# Designing a minibinder for an HxlR-type helix-turn-helix protein

The target, an HTH hxlR-type domain-containing protein from Actinomycetes: MPGPCEGWGDDAPLIRSILDRVGDKWGILVIAVLRDTPMRYRQLHRSVPGISQRMLTLTLRHLERDGLVTRTVYPEVPPRVDYALTHLGVSLLEHVLGLAAWASSHSDEIRCHRDEFDQRQSGVV

The starting binder, 63 residues long: MSAREKIEKMIREISADPDDYLLILIFMNLYLRSGKISREEFRELFRMAREAIEERIKEEAAQ

A model of the two together, with the target as the first chain:
Amino acid sequence: MPGPCEGWGDDAPLIRSILDRVGDKWGILVIAVLRDTPMRYRQLHRSVPGISQRMLTLTLRHLERDGLVTRTVYPEVPPRVDYALTHLGVSLLEHVLGLAAWASSHSDEIRCHRDEFDQRQSGVV
Amino acid sequence: MSAREKIEKMIREISADPDDYLLILIFMNLYLRSGKISREEFRELFRMAREAIEERIKEEAAQ
């Protein structure tokens, strides 16, 4: 069955968006930092040194829009806002870790290829 | 060298580059998932890594 009014199987824009999240160091950093426990904005900002408040706010908005992070407002005085990974956010992190594990398990072979390439470049001309 | 010692070495050698911090967090998560570090060790190493990159960023800004 086709999906909603956009037609079934047209996942290219969504896949591109998710690949952009994976390629964005701030996005993956925020996800990785939230892996263990939910955090308030200030805790999260302190846990990703070097990120500006503007960039953190933008990053969180993108992650929330994609369903990777939830933002929950508790009506306390002052209001408490918690950010946490969703199950999709945890699942995405597991795939990132899988890619890292792949790179690690092939590291000797990759280094060997790099060394051969670099030796050929130093000997050119 | 133990998983904990490997992470501690990476923390000592960290630069101000956020990619170094991300790599440390990735390795910590891999070791937590495989049981090579405990959740308590994960929290301790996380604090150490955060403090280390904060210091490197401050040092770079001061030069």
């Amino acid at each position: 069955m086709p999906g909603p009014c956009e037609g079934w199987g047209d996942d290219a824009p969504l896949i591109r968006s998710i690949l952009d999240r994976v390629g964005d160091k701030w996005g993956i950093l925020v996800i990785a930092v939230l892996r263990d426990t939910p955090m308030r904005y200030r805790q999260l900002h302190r846990s990703v040194p070097g990120i500006s408040q503007r960039m953190l706010t933008l990053t969180l908005r993108h992650l929330e829009r994609d369903g990777l992070v939830t933002r929950t407002v508790y009506p306390e005085v002052p209001p408490r806002v918690d950010y946490a990974l969703t199950h999709l956010g945890v699942s995405l992190l597991e795939h990132v870790l899988g890619l890292a594990a792949w790179a690690s398990s092939h590291s000797d072979e990759i280094r060997c290829h790099r060394d051969e390439f670099d030796q050929r470049q130093s000997g050119v001309v | 060298m133990s998983a904990r010692e490997k992470i501690e070495k990476m923390i000592r050698e960290i630069s101000a580059d956020p990619d170094d911090y991300l790599l440390i967090l990735i390795f910590m998560n891999l070791y937590l998932r495989s049981g090579k570090i405990s959740r308590e060790e994960f929290r301790e190493l996380f604090r150490m890594a955060r403090e280390a990159i904060e210091e490197r960023i401050k040092e770079e800004a001061a030069q």

The site is mostly helical. The binder's second helix lies across target Lys25, Trp26, Ile28, Leu29, Ala32 and Leu97. Its third helix meets target Val33, Asp36, Met39, Ser47 and the loop residue Pro49.

All structures and binding effects here are inferred by computation, not observed. Each round makes mutations in the binder's parent sequence, the best design so far, and is compared with it.

## Round 1: leucine in place of Phe46, methionine in place of Arg50

Would these third-helix mutations make the binder better?

Result: Probably not; it looks worse, so the parent stays. Phe46 rests against target Val33 and Met39, whereas the smaller leucine finds no steady partner. Met50 keeps arginine's contact with target Ser47 but loses Pro49. Either loss could loosen this helix.

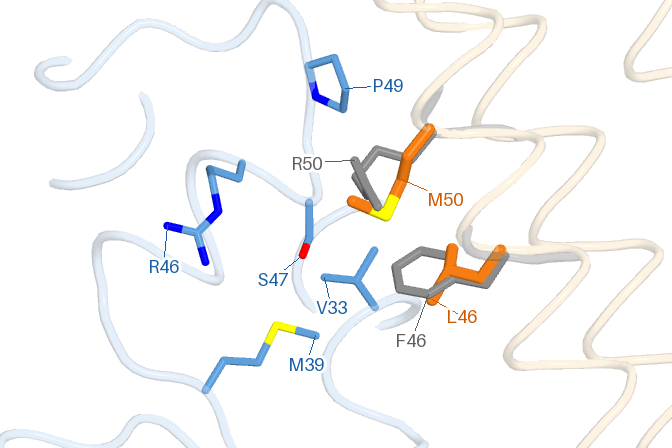
Leu46 and Met50 near target Val33, Met39, Ser47 and Pro49, with old side chains gray, new ones orange and target residues blue. In every panel, a dashed line is a polar contact in that particular model; the text counts only contacts that most of the models share.

## Round 2: methionine in place of Ile53, tryptophan in place of Glu54

Would this third-helix variant outcompete the parent for the target?

Result: Yes, plausibly it would, and it becomes the parent. Both positions touch target Pro49 before and after, although binder Arg50 loses that contact. Trp54 also leans on target Arg46 and hydrogen-bonds to its backbone. Flexible methionine and a broad ring may both suit the proline's nonpolar surface, but their contributions cannot be separated.

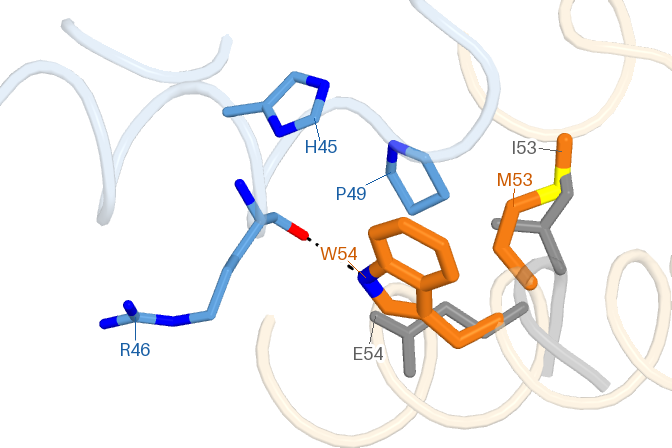
Met53 and Trp54 beside target His45, Arg46 and Pro49.

## Round 3: lysine in place of Arg39, leucine in place of Ile57

How would these third-helix mutations change engagement with the target?

Result: Predicted engagement is about the same, and the parent stays. Lys39 loses arginine's salt bridge to target Asp36, while Leu57 meets target Pro49 as isoleucine does. That bridge may matter little, perhaps because binder Arg43 also pairs with the aspartate.

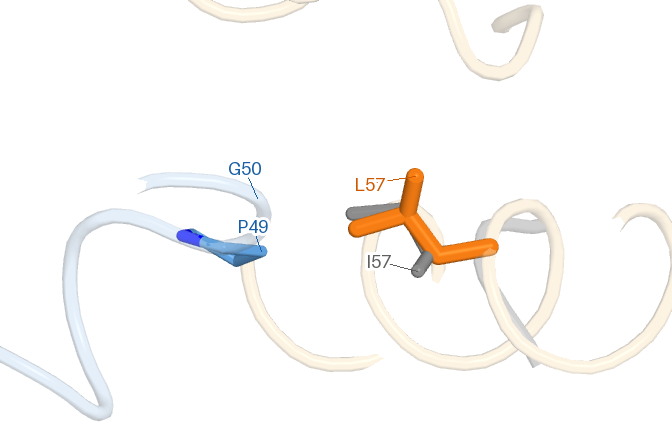
Leu57 in place of isoleucine, near target Pro49 and Gly50.

## Round 4: isoleucine in place of Tyr21, glutamate in place of Met53

True or false: these mutations, one in each contacting helix, strengthen binding.

Result: False; predicted binding gets much weaker, and neither is kept. Tyr21 spans target Leu29 and Pro49 and hydrogen-bonds to the Ser47 backbone; isoleucine retains only Pro49. Glu53 still touches that proline, but brings a charge to a nonpolar surface. Binder Phe46 and Trp54 also lose contacts, suggesting a wider disturbance.

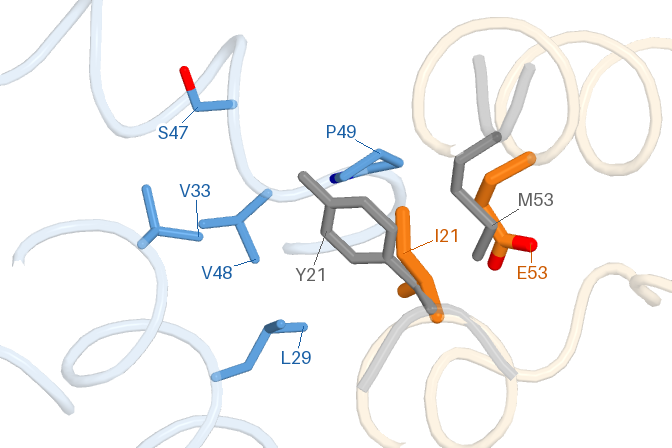
Ile21 and Glu53 with target Leu29, Ser47 and Pro49.

## Round 5: leucine in place of Pro18, phenylalanine in place of Tyr21

Is this second-helix pair likely to strengthen binding?

Result: No, it probably weakens it greatly, so the parent stays. Leu18 keeps proline's contacts with target Lys25 and Trp26 and adds Leu29. Phe21 retains the ring contacts but, lacking a hydroxyl, loses the bond to target Ser47. That bond may be important, though removing the rigid proline could also shift the helix: binder Leu22 leaves target Ile28, and binder Asp19 pairs with target Lys25.

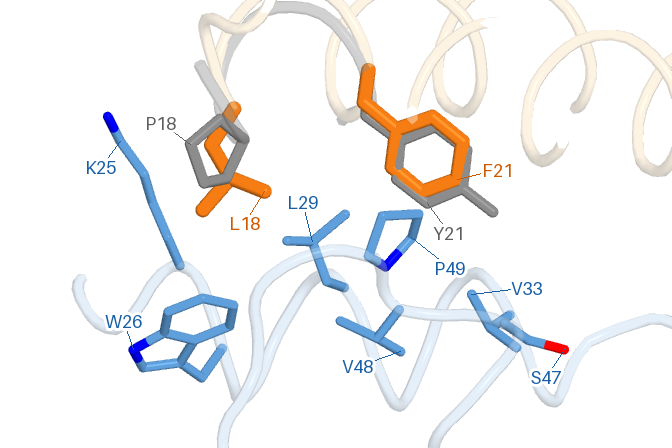
Leu18 and Phe21 among target Lys25, Trp26, Leu29, Ser47 and Pro49.

## Round 6: tyrosine in place of Ile26, lysine in place of Arg39

Would these mutations, in the second and third helices respectively, make the binder better?

Result: Probably not; it looks worse, and both are dropped. Ile26 only grazes target Leu97 and Ala100, while tyrosine presses against Ile28, Val96 and Ala100. Lys39 gives up the salt bridge to target Asp36. Since round 3 tolerates that lysine, suspicion falls on tyrosine, perhaps too bulky for this aliphatic patch.

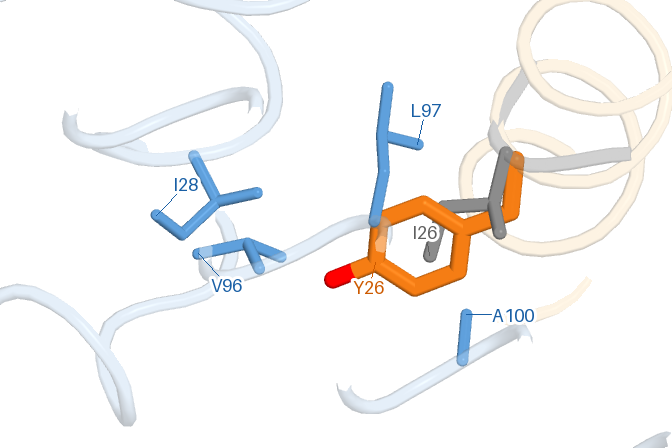
Tyr26 facing target Ile28, Val96, Leu97 and Ala100.

## Round 7: leucine in place of Ile26, leucine in place of Arg33

Would this second-helix variant outcompete the parent?

Result: Yes, plausibly it would, and both mutations carry forward. Leu26 settles against target Val96 and Leu97, where isoleucine makes only glancing contact. Leu33 loses arginine's salt bridge to target Glu94 and merely brushes Arg35 and Leu97. Binder Phe27, Leu30 and Phe42 newly reach target Ser104, Ala101 and Asp36, respectively. The pair seems to seat the binder more closely.

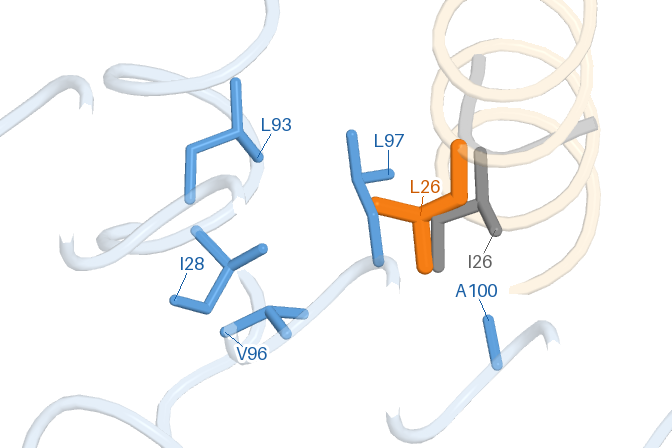
Leu26 beside target Leu93, Val96, Leu97 and Ala100.

## Round 8: serine in place of Leu22, lysine in place of Leu33

How would these second-helix mutations change engagement?

Result: They are predicted to weaken it, so the parent stays. Leu22 nestles among target Lys25, Ile28 and Leu29, which small, polar serine hardly reaches. Lys33 trades leucine's faint contacts for a faint one with target Glu94. Lost hydrophobic packing at position 22 is the likelier cause.

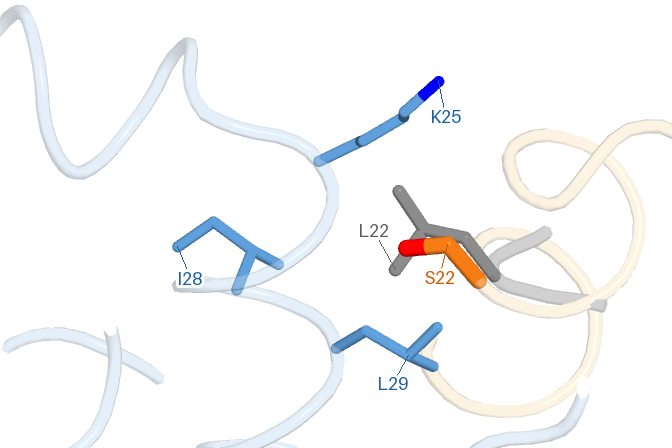
Ser22 opposite target Lys25, Ile28 and Leu29.

## Round 9: phenylalanine in place of Leu30, phenylalanine in place of Met53

True or false: adding these rings, one to each contacting helix, strengthens binding.

Result: False; modelled binding gets much weaker, and neither is kept. Leu30 fits against target Leu97 and Ala101, but phenylalanine only skims Leu97. Phe53 keeps methionine's contact with target Pro49. Binder Phe27 and Trp54 lose their hold on target Ser104 and Arg46, respectively, so the rigid rings may prop the surfaces apart.

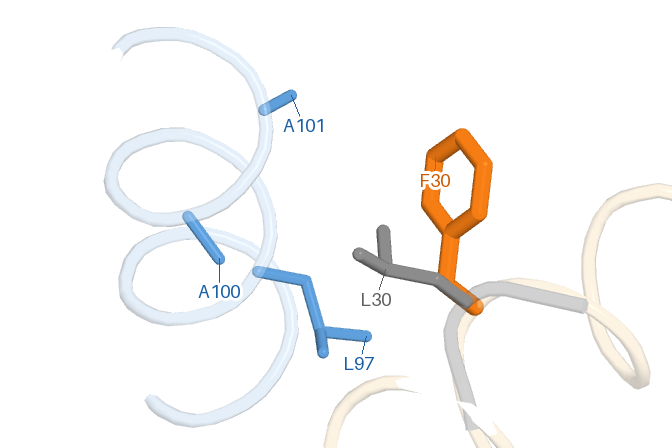
Phe30 near target Leu97, Ala100 and Ala101.

## Round 10: glutamate in place of Asp19, glutamate in place of Trp54

Are these mutations, in the second and third helices, likely to strengthen binding?

Result: No, they are probably neutral, and the parent stays. Glu19 touches target Lys25 without aspartate's salt bridge. Glu54 keeps target Pro49 but loses tryptophan's packing and hydrogen bond at Arg46, while binder Arg50 shifts from target Ser47 to Pro49. Tryptophan's extra contacts may be worth less than they appear.

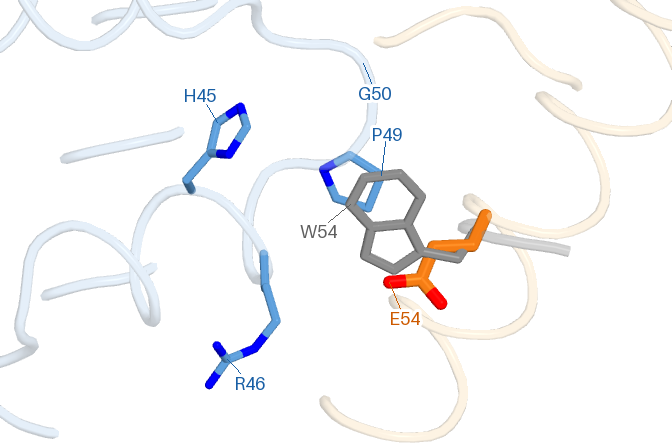
Glu54 in place of tryptophan, beside target Arg46 and Pro49.

## Round 11: histidine in place of Tyr21, glutamine in place of Ile57

Would these mutations, one in each contacting helix, make the binder better?

Result: Probably not; it looks far worse, and both are dropped. His21 scarcely reaches target Leu29, Ser47 and Pro49, and loses tyrosine's hydrogen bond. Gln57 keeps isoleucine's contact with target Pro49 and adds Gly50. The shorter, more polar ring at position 21 is the likelier culprit, though glutamine may contribute.

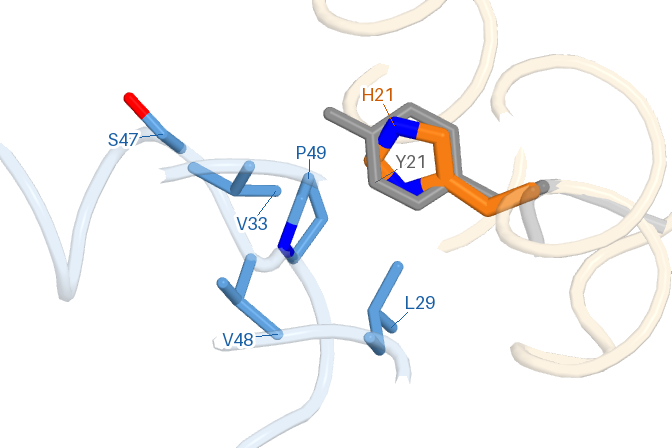
His21 with target Leu29, Ser47 and Pro49.

## Round 12: leucine in place of Met28, alanine in place of Trp54

Would this variant, changed in both contacting helices, outcompete the parent?

Result: Plausibly not; they look evenly matched, so the parent stays. Position 28 has no lasting target contact either way. Ala54 loses target Arg46 but still touches Pro49, which binder Arg50 now reaches too. As in round 10, tryptophan seems dispensable, hinting that Met53 matters more to the gain in round 2.

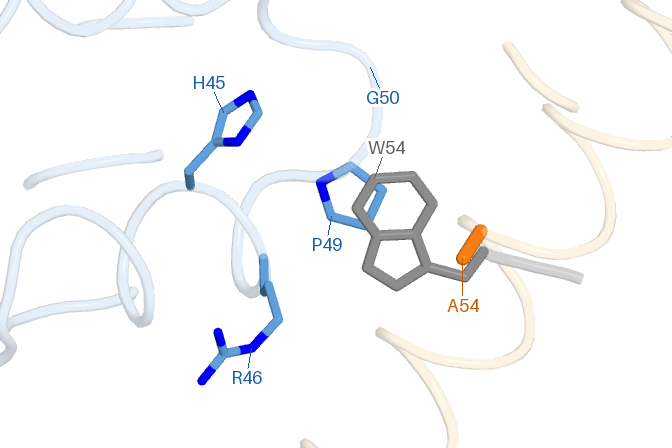
Ala54 in place of tryptophan, near target Arg46 and Pro49.

## Round 13: lysine in place of Phe46, arginine in place of Met53

How would these third-helix mutations change engagement?

Result: They are predicted to weaken it severely, and neither is kept. The variant has no reliably modelled placement, so its contacts cannot be read. In the parent, Phe46 covers target Val33 and Met39, and Met53 covers Pro49. Burying charges against these nonpolar residues is probably costly.

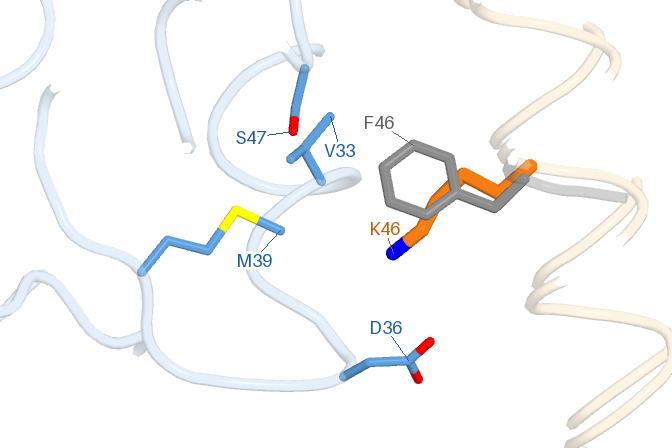
Lys46 in place of phenylalanine, with target Val33, Asp36 and Met39.

## Round 14: valine in place of Leu25, leucine in place of Met28

True or false: these second-helix mutations strengthen binding.

Result: True, predicted binding improves, and this becomes the parent. Val25 keeps leucine's contact with target Ala32 and adds Leu29; position 28 still has no steady partner. Binder Asn29 gains a hydrogen bond to the target's Ala32 backbone, and binder Phe27 reaches target Ala100, although binder Phe46 loses target Met39. The compact valine may allow a closer approach, but it is not tested alone.

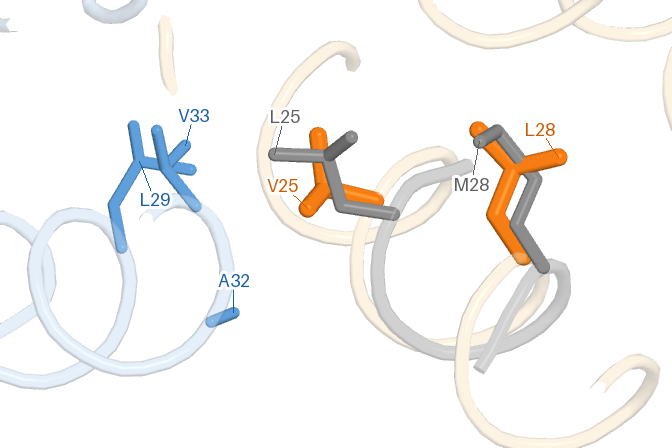
Val25 and Leu28, with target Leu29, Ala32 and Val33.

## Round 15: phenylalanine in place of Leu26, methionine in place of Arg43

Are these mutations, in the second and third helices, likely to strengthen binding?

Result: No, they probably weaken it greatly, so the parent stays. Phe26 extends leucine's contacts with target Val96 and Leu97 to Ile28, Ala32 and Ala100, but binder Leu22 and Phe27 lose contacts. Uncharged Met43 forfeits the salt bridge to target Asp36. Crowding by the ring, echoing round 6, or the missing charge could be responsible.

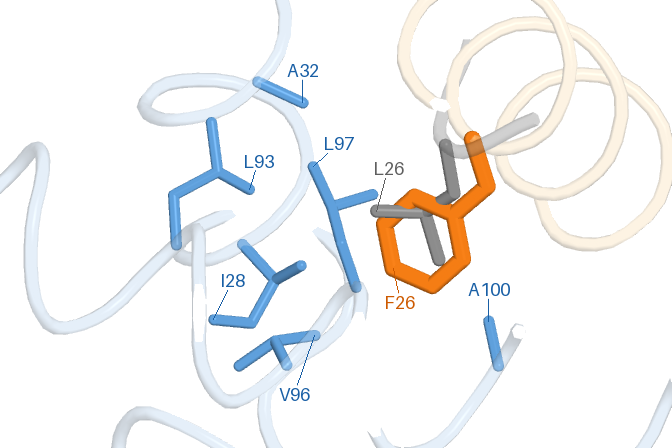
Phe26 among target Ile28, Ala32, Val96, Leu97 and Ala100.

## Round 16: valine in place of Tyr21, phenylalanine in place of Arg50

Would these mutations, one in each contacting helix, make the binder better?

Result: Probably not; it looks far worse, and both are dropped. How this variant sits is too uncertain to assign contacts. Valine lacks the reach and hydroxyl that tyrosine offers target Leu29, Ser47 and Pro49. Phenylalanine may also fit poorly where flexible Arg50 lies along target Arg46 and Ser47.

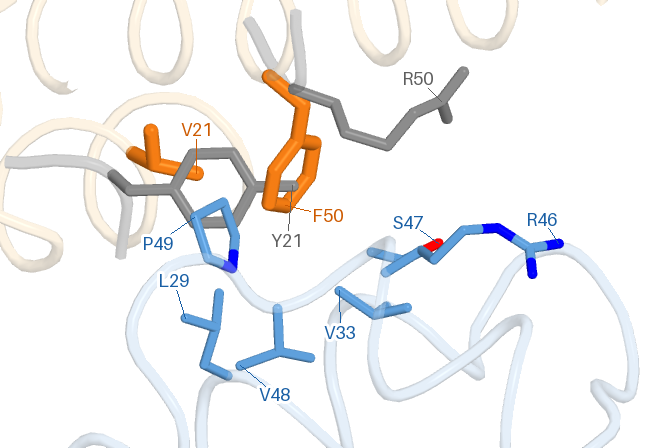
Val21 and Phe50 with target Leu29, Arg46, Ser47 and Pro49.

## Round 17: alanine in place of Leu23, phenylalanine in place of Asn29

Would this second-helix variant outcompete the parent?

Result: No, plausibly it would lose, so the parent stays. Position 23 makes no steady target contact in either form. Phe29 touches target Ala32, Arg35 and Leu97 but cannot make asparagine's hydrogen bond to the Ala32 backbone. Binder Val25, Phe27 and Phe42 lose contacts, and binder Arg39 comes near the like-charged target Arg35. The ring may displace the binder, though alanine could affect its fold.

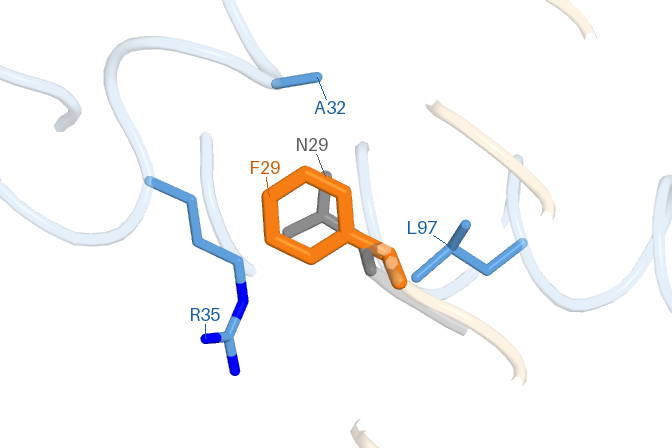
Phe29 beside target Ala32, Arg35 and Leu97.

## The resulting design

The best design, from round 14: MSAREKIEKMIREISADPDDYLLIVLFLNLYLLSGKISREEFRELFRMAREAMWERIKEEAAQ

It carries Val25, Leu26, Leu28, Leu33, Met53 and Trp54. Its interface is modelled with confidence, and it is predicted to bind far better than the starting binder.

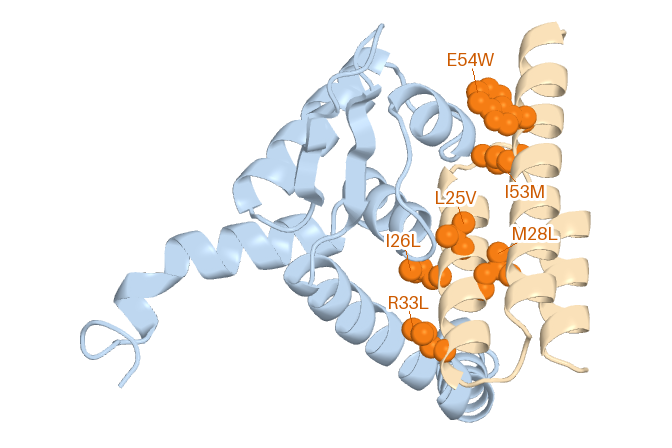
The final complex, with the target pale blue, the binder pale orange and side chains that differ from the start as orange spheres.

## What this target wants

Because every round pairs two mutations, preferences at single positions are inferences.

On the binder's second helix, the predictions favor tyrosine at 21, covering target Leu29 and Pro49 while bonding to the Ser47 backbone; every variant without it fares far worse. They also favor modest aliphatic side chains: Leu22 against target Ile28 and Leu29, Val25 against Ala32, and Leu26 and Leu30 against the helix bearing Leu97. Binder Asn29 supplies another backbone hydrogen bond.

On the third helix, they favor Phe46 against target Val33 and flexible, nonpolar Met53 against Pro49, with binder Arg43 and Arg50 best left in place. Binder positions 54 and 57 appear more forgiving, and the salt bridges from 19, 33 and 39 seem expendable.

The predictions argue against aromatic rings at binder positions 26, 29, 30 and 53, charges at 46 and 53, and a small polar residue at 22. They favor a close fit with backbone hydrogen bonds intact over larger side chains that simply touch more of the target.